# Antibody recognition of a Ningiella antitoxin

The target was an MbcA/ParS/Xre antitoxin family protein from Ningiella, and the sequence used may represent a single domain of it. The binder was an antibody Fv, made of the variable domains of a heavy chain (HC) and a light chain (LC). All structures and binding outcomes described here were computed, and none was measured.

Target sequence: MKEIDNLIEHANSKSSQRLLDYLVMTMGDDAETINAWLNTPKKALKNQTPSEQLNTEEGCERVIAMLRKILEQDSRIG

Starting Fv: VH: EVKLVESGGGLVQPGGSRKLSCAASGFTFDDSIMAWVRQAPGKGPEWVAFIFQDGFLKYYADTVTGRFTISRENAKNTLYLEMSSLRSEDTAMYYCARVGSRYSPGFALDYWGQGTSVTVSS VL: DVVMTQTPLSLPVSLGDQASISCRSSQSLLHSNGNSFLHWYLQKPGQSPKLLIYKVSNRASGVPDRFSGSGSGTDFTLKISRVEAEDLGVYFCSQFLLGRITFGGGTKLEIK

Structure prediction before any mutation:
Amino acid sequence: MKEIDNLIEHANSKSSQRLLDYLVMTMGDDAETINAWLNTPKKALKNQTPSEQLNTEEGCERVIAMLRKILEQDSRIG
Amino acid sequence: EVKLVESGGGLVQPGGSRKLSCAASGFTFDDSIMAWVRQAPGKGPEWVAFIFQDGFLKYYADTVTGRFTISRENAKNTLYLEMSSLRSEDTAMYYCARVGSRYSPGFALDYWGQGTSVTVSS
Amino acid sequence: DVVMTQTPLSLPVSLGDQASISCRSSQSLLHSNGNSFLHWYLQKPGQSPKLLIYKVSNRASGVPDRFSGSGSGTDFTLKISRVEAEDLGVYFCSQFLLGRITFGGGTKLEIK
């Protein structure tokens, strides 16, 4: 069983692979760091956690958009 | 079967521009990260760029940053590479490649096209 | 940038020999979860590269079991237990780390 896949088992299946790619690109292949991020309330989500967003396609896209913004600020060129 | 077919190469003068295309079939194109890799004669491959499934996140090698733009049209199953300010060291075979997912094959380039040749000659 | 160094540059063999190719990275490729995104490709003359081994030791679809990969951290090895004519060509290792891909310079496997 894939360790990081367990953290988003509840995620909408259409977005789950892309979400994993964004998580790993942002934080590395590190389940502990990813789990902490997914379960920390965010102002941009009205103090809900990213994990709480993942049961709908719209919620997954919101989380992906957050990760994209983080990567744009910490871009390794692009 | 997965198929990637590059086109748009040719001879170009230094400082010139060229746009490469890659037609993809045999898989769900918008589910895959895609890449361009080049190989100069007698040399090993050099990664040029990759682009995420949704077209928003793009990474470039330092050697091409600011001169090359990767893009995709998911509705047309097509990947692009726009090259400008071309130099002699950009002379290479340019390959389109599919980037595999994290678990399998771990961001490996699991399918490559046949390549299209770009020659920058003064 | 992660530099990938392959040895030897050329490896002459007789058919049926065992072959061993080394790849070394300038920094560790080991993630905290035990994964390393270290891959091997074979490029036959006149062809594009084809994926052979991914994530150190996993054979790509259709790759015979005479190919095996091993290693950890910075040192990786590809072995061919019994070289066949179809195995001749140039082998490249590659790595993926933090959104960048780099390749080794290649090892040419050729007949003595």

The site was largely helical. One stretch of the target presented Q17, R18, D21, Y22, V24 and M25, with R68 and L71 nearby, while loops supplied the acidic D29 and the tail from R76 to G78. In the starting model, HC CDR-H2 lay against the helices and LC CDR-L1 gathered around D29.

Each mutant carried one swap and was compared with the current lead, the best design up to that point. Antibody residues are labelled HC or LC and numbered sequentially along each chain, not by an antibody numbering scheme. Unlabelled residues belong to the target.

## 1. HC F52V

HC F52, in CDR-H2, rested its ring against target D21, Y22 and M25. Swapping it for valine was predicted to diminish binding, and the mutant could not be placed reliably on the target. Valine is hydrophobic but short and branched, so it probably could not cover the stretch of helix that the flat ring had spanned.

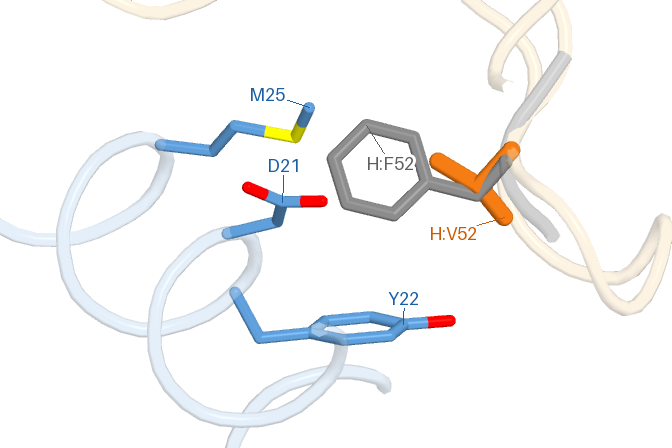
HC F52V beside target D21, Y22 and M25, with the old side chain in gray, the new one in orange and target residues in blue. Throughout, dashed lines are the polar contacts of just the one model drawn; the text follows the consensus of the predictions, so the two can differ.

## 2. HC Q53L

The next CDR-H2 residue, HC Q53, lay along target R18 and formed a hydrogen bond with D21. With leucine in its place, predicted affinity decreased sharply, and no dependable binding mode emerged. Leucine resembles glutamine in size but has no amide. The likely cost was the lost hydrogen bond, together with a nonpolar group set between charged residues.

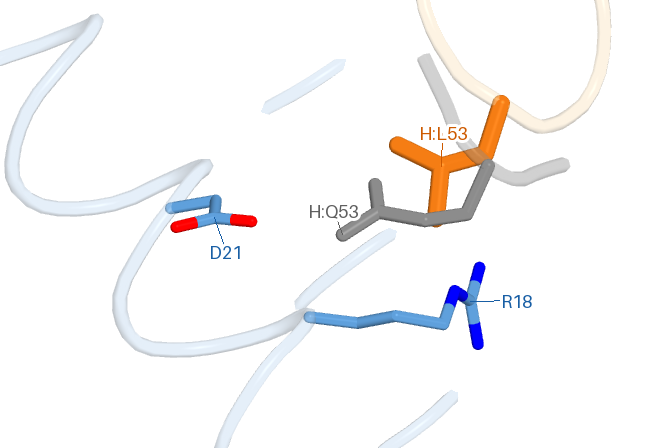
HC Q53L with target R18 and D21.

## 3. HC F50Y

HC F50, at the base of CDR-H2, touched target M25. The tyrosine mutant was less likely to bind, by the model, and its position on the target was uncertain. Since tyrosine differs only by a hydroxyl, that group may have lacked either room or a hydrogen-bonding partner near the methionine.

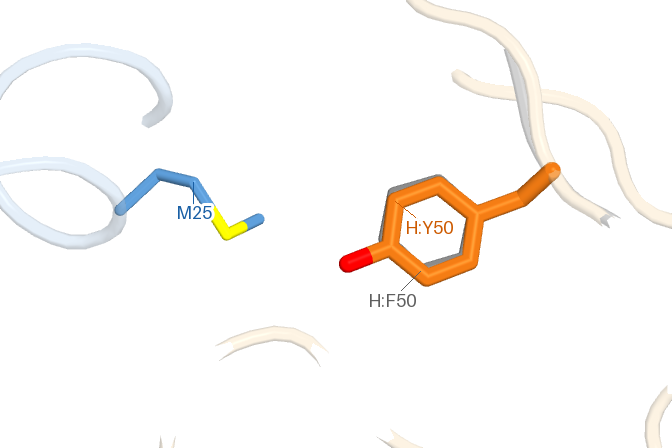
HC F50Y next to target M25.

## 4. HC F56L

HC F56, also in CDR-H2, leaned on target R68. Replacing it with leucine was predicted to boost binding, and this mutant became the current lead.

HC L56 still lay against R68, so the contacts alone did not explain the gain. Aromatic rings often pair well with arginine, but here a smaller, more flexible side chain may have fitted more comfortably.

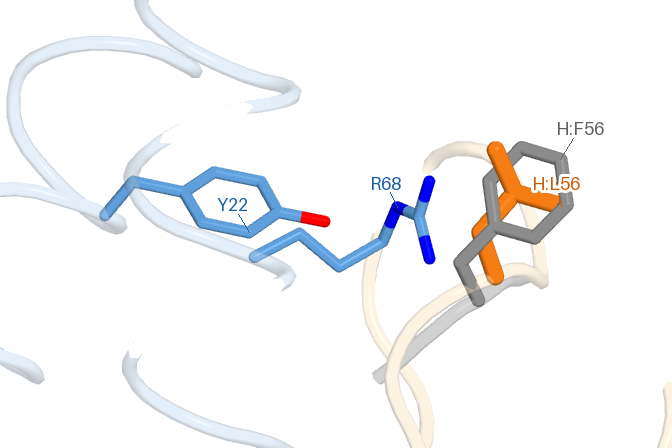
HC F56L with target Y22 and R68.

## 5. LC H31R

In CDR-L1, LC H31 touched target D29 and made a hydrogen bond to its backbone. Predicted affinity was about the same after the swap to arginine, and the lead kept its histidine.

LC R31 stayed against D29, but it lost the backbone hydrogen bond and formed no salt bridge. A positive charge placed near an aspartate need not help, perhaps because the two groups must also meet at a suitable distance and angle.

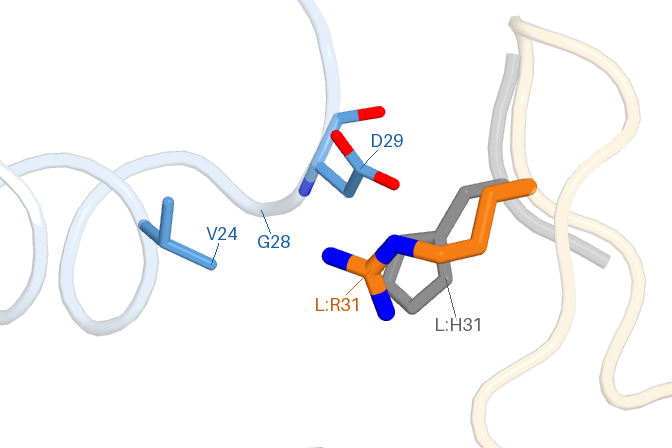
LC H31R near target V24, G28 and D29.

## 6. HC Y103G

HC Y103, in CDR-H3, had touched target K2 and D5 in the starting model but had no persistent contact in the current lead. Removing its side chain left the mutant about as likely to bind, by the model, and the swap was not kept. Glycine made no lasting contact either, which suggested that the ring had contributed little in this design.

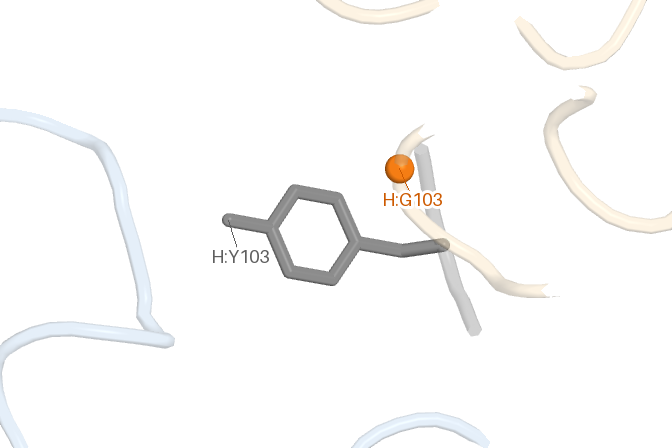
HC Y103G, with the old binder laid onto the new pose and no target residue close enough to be drawn.

## 7. HC L57M

HC L57 of CDR-H2 sat against target Y22 and L71. Methionine made no appreciable difference to predicted affinity, so leucine stayed.

The longer side chain kept both partners and also reached R68 and I77, while LC N33 lost its close packing with D29. These changes may have offset each other. Either aliphatic residue seemed to suit this patch, and a wider reach did not in itself improve the prediction.

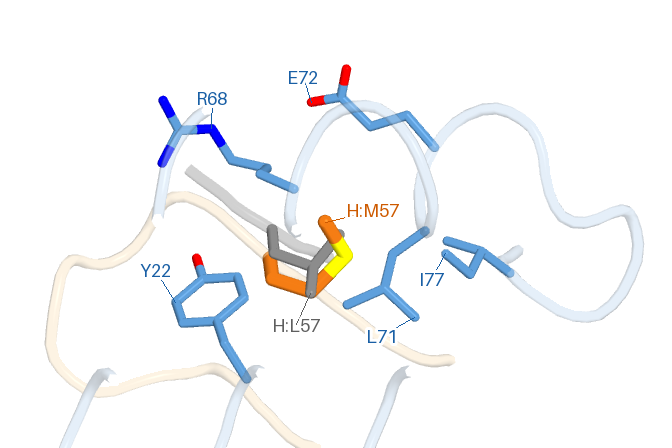
HC L57M among target Y22, R68, L71, E72 and I77.

## 8. HC D54S

In the current lead, HC D54 of CDR-H2 lay against target R18 and formed a salt bridge with it. The swap to serine was predicted to diminish binding severely, and the model found no trustworthy arrangement for the complex. Serine is small and polar but uncharged, and its hydroxyl was probably a poor substitute for a carboxylate beside arginine.

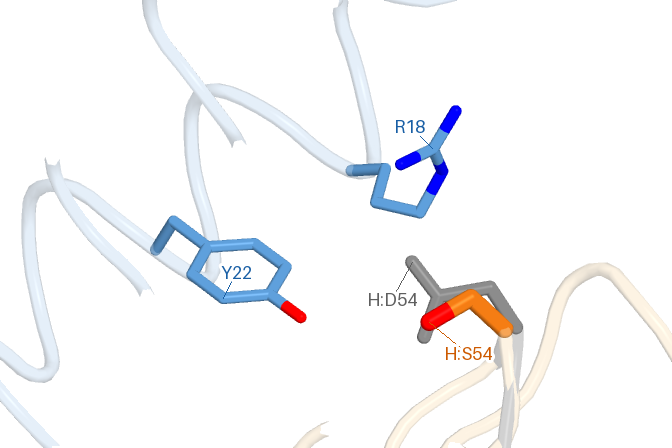
HC D54S with target R18 and Y22, the mutant laid onto the earlier design's pose.

## 9. HC D54V

The same aspartate, the partner of target R18, was next swapped for valine. This mutant was far less likely to bind, by the model, and its placement was also unresolved. Valine offers neither a charge nor a side-chain hydrogen bond. Together with the serine result, this suggested that a small side chain was not enough and that the carboxylate mattered.

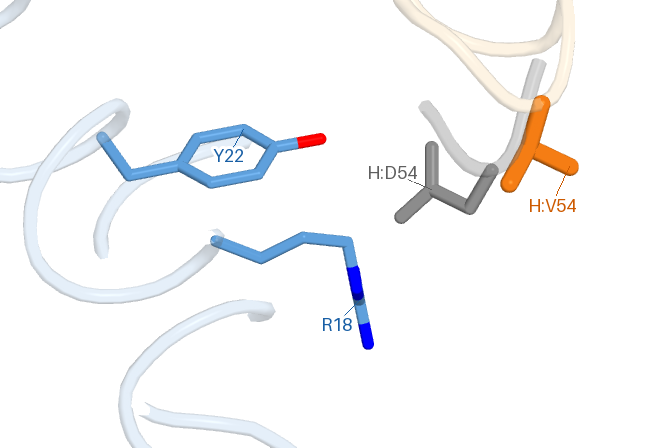
HC D54V with target R18 and Y22.

## 10. HC S32Y

HC S32, in CDR-H1, had no consistent contact with the target. When it was swapped for tyrosine, predicted affinity increased greatly. The mutant, which also carried HC L56, became the current lead.

The new ring only grazed target Q17, which seemed too little to account for the gain. Elsewhere, HC R102 in CDR-H3 came to rest against D5, and LC K55 in CDR-L2 formed a salt bridge with D29. The tyrosine may therefore have acted indirectly, by bracing neighbouring loops or adjusting how the Fv sat on the target.

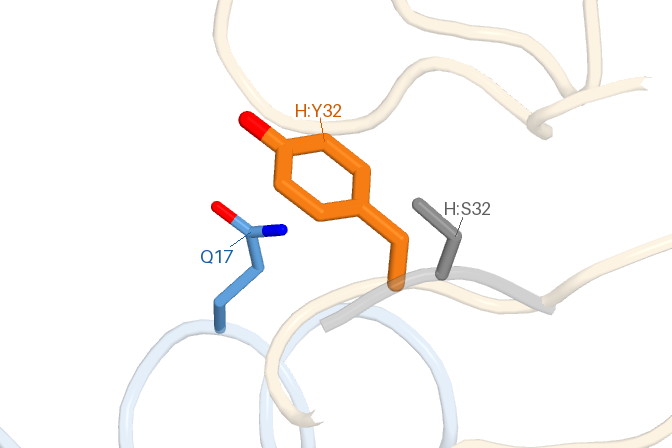
HC S32Y beside target Q17.

## 11. LC F96Y

LC F96, in CDR-L3, was another of the rings touching target M25. Predicted affinity decreased steeply when it became tyrosine, and the swap was dropped.

LC Y96 still touched M25, so no lost contact accounted for the result. Burying a hydroxyl costs energy unless it finds a partner, and that may have been the penalty here. The result echoed HC F50Y, pointing to a preference for nonpolar surroundings at this methionine.

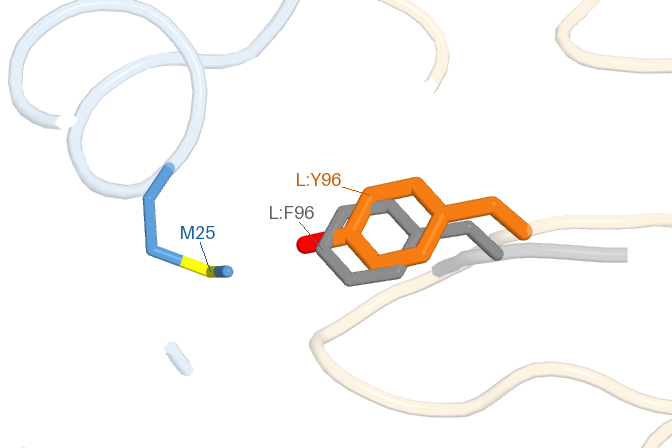
LC F96Y next to target M25.

## 12. HC Y59P

HC Y59, at the far end of CDR-H2, bridged target M25 and I77. Proline in this position was predicted to diminish binding markedly, and the lead was unchanged.

The proline had no stable hold on the target. HC F50 also lost M25, and HC D54 lost a salt bridge to R68 that was present in this lead. In CDR-H3, HC R102 moved from D5 to I4 and D29, and HC F107 met V24. Proline removes the aromatic ring and also restricts the backbone, so it may have distorted the strand that supports the other CDR-H2 contacts.

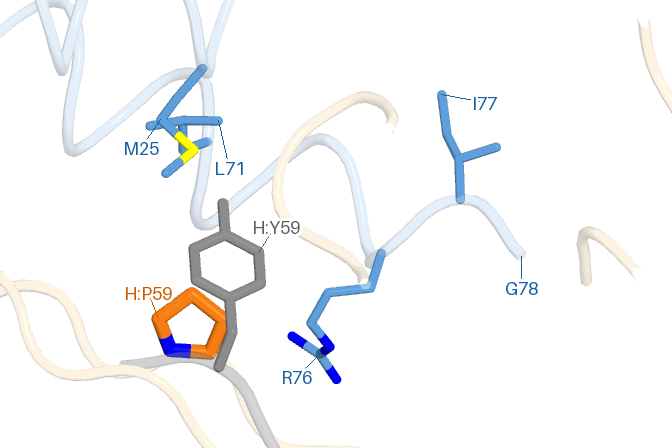
HC Y59P with target M25, L71, R76, I77 and G78.

## 13. HC I33L

HC I33, in CDR-H1, rested against target D21. Its isomer leucine left predicted affinity essentially unchanged and was not carried forward. HC L33 kept the contact with D21, and HC F107 gained one with V24. The position appeared to accept either branching pattern in a side chain of this size.

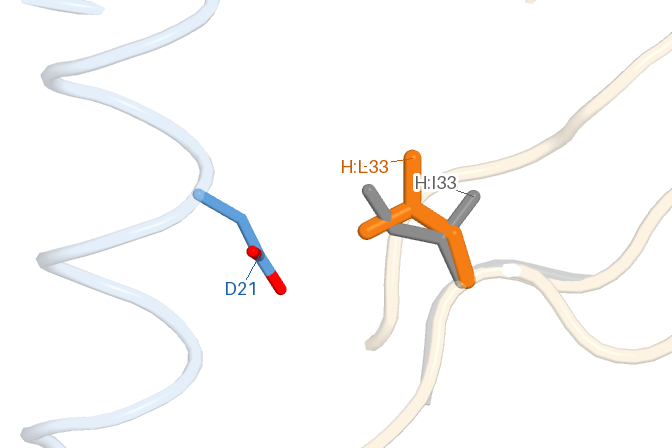
HC I33L beside target D21.

## 14. HC D54E

By now HC D54 lay against target R18 and Y22, formed salt bridges with R18 and R68, and made a hydrogen bond to Y22. Lengthening it to glutamate made the mutant much less likely to bind, by the model, so aspartate was retained.

HC E54 preserved the salt bridges and the contacts with Y22, but no longer nestled against R18. Farther away, HC R102 left D5 and S16 for I4, V24 and D29, and HC P105 lost M1. The extra methylene may have shifted the Fv as the carboxylate found its partners. With serine and valine also disfavored, the position seemed to need both a negative charge and a short reach.

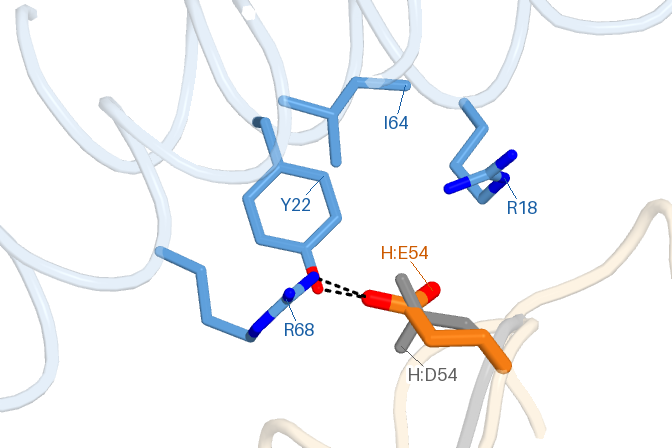
HC D54E with target R18, Y22, I64 and R68.

## 15. HC L56F

HC L56 lay against target R68, and this swap restored the original phenylalanine in a design that now carried HC Y32. Predicted affinity decreased, and leucine was kept.

The ring again touched R68, so the contacts gave no clear reason. The result did agree with mutant 4: leucine was favored over phenylalanine whether HC position 32 held serine or tyrosine.

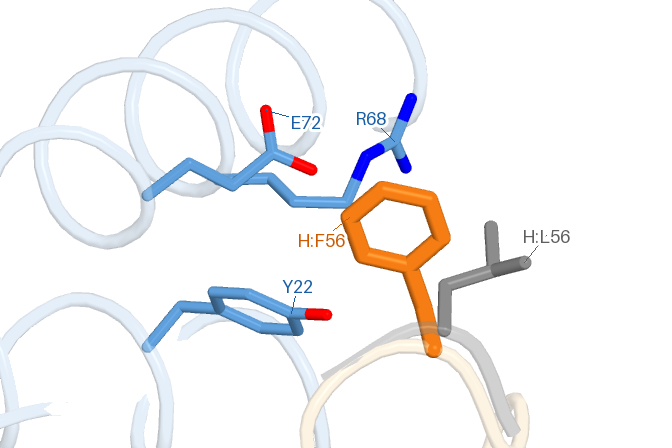
HC L56F with target Y22, R68 and E72.

## The resulting design

The best design overall was mutant 10, which differed from the start by HC S32Y and HC F56L. It was far more likely to bind than the starting Fv, by the model, and its interface was predicted with confidence.

Final Fv: VH: EVKLVESGGGLVQPGGSRKLSCAASGFTFDDYIMAWVRQAPGKGPEWVAFIFQDGLLKYYADTVTGRFTISRENAKNTLYLEMSSLRSEDTAMYYCARVGSRYSPGFALDYWGQGTSVTVSS VL: DVVMTQTPLSLPVSLGDQASISCRSSQSLLHSNGNSFLHWYLQKPGQSPKLLIYKVSNRASGVPDRFSGSGSGTDFTLKISRVEAEDLGVYFCSQFLLGRITFGGGTKLEIK

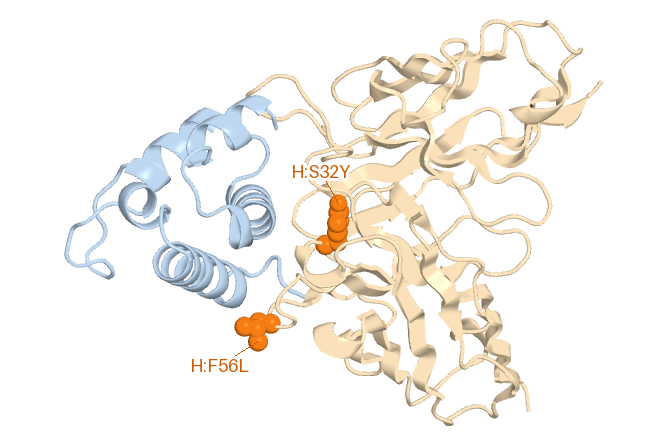
The whole final complex, with the target in pale blue, the binder in pale orange and the side chains that differ from the start as orange spheres.

## What the predictions favored

CDR-H2 carried much of the modelled interface. Facing the target's charged helical surface, the predictions favored aspartate at HC 54, between R18, Y22 and R68, and glutamine at HC 53 as a hydrogen-bond partner for D21. Around M25 they favored aromatic rings: phenylalanine at HC 50, HC 52 and LC 96, and tyrosine at HC 59. Leucine was preferred at HC 56, beside R68, and tyrosine at HC 32, where the benefit was probably indirect.

Target D29 was held by LC N33, LC N35 and LC K55, and D5 by HC R102, although no swap tested these residues. There was latitude for leucine at HC 33, methionine at HC 57, glycine at HC 103 and arginine at LC 31, none of which brought a predicted gain.

The changes to avoid, by the model, were neutralizing or lengthening HC D54, making HC Q53 nonpolar, shrinking HC F52, putting proline at HC 59, and adding a hydroxyl to HC F50 or LC F96 beside the target's M25.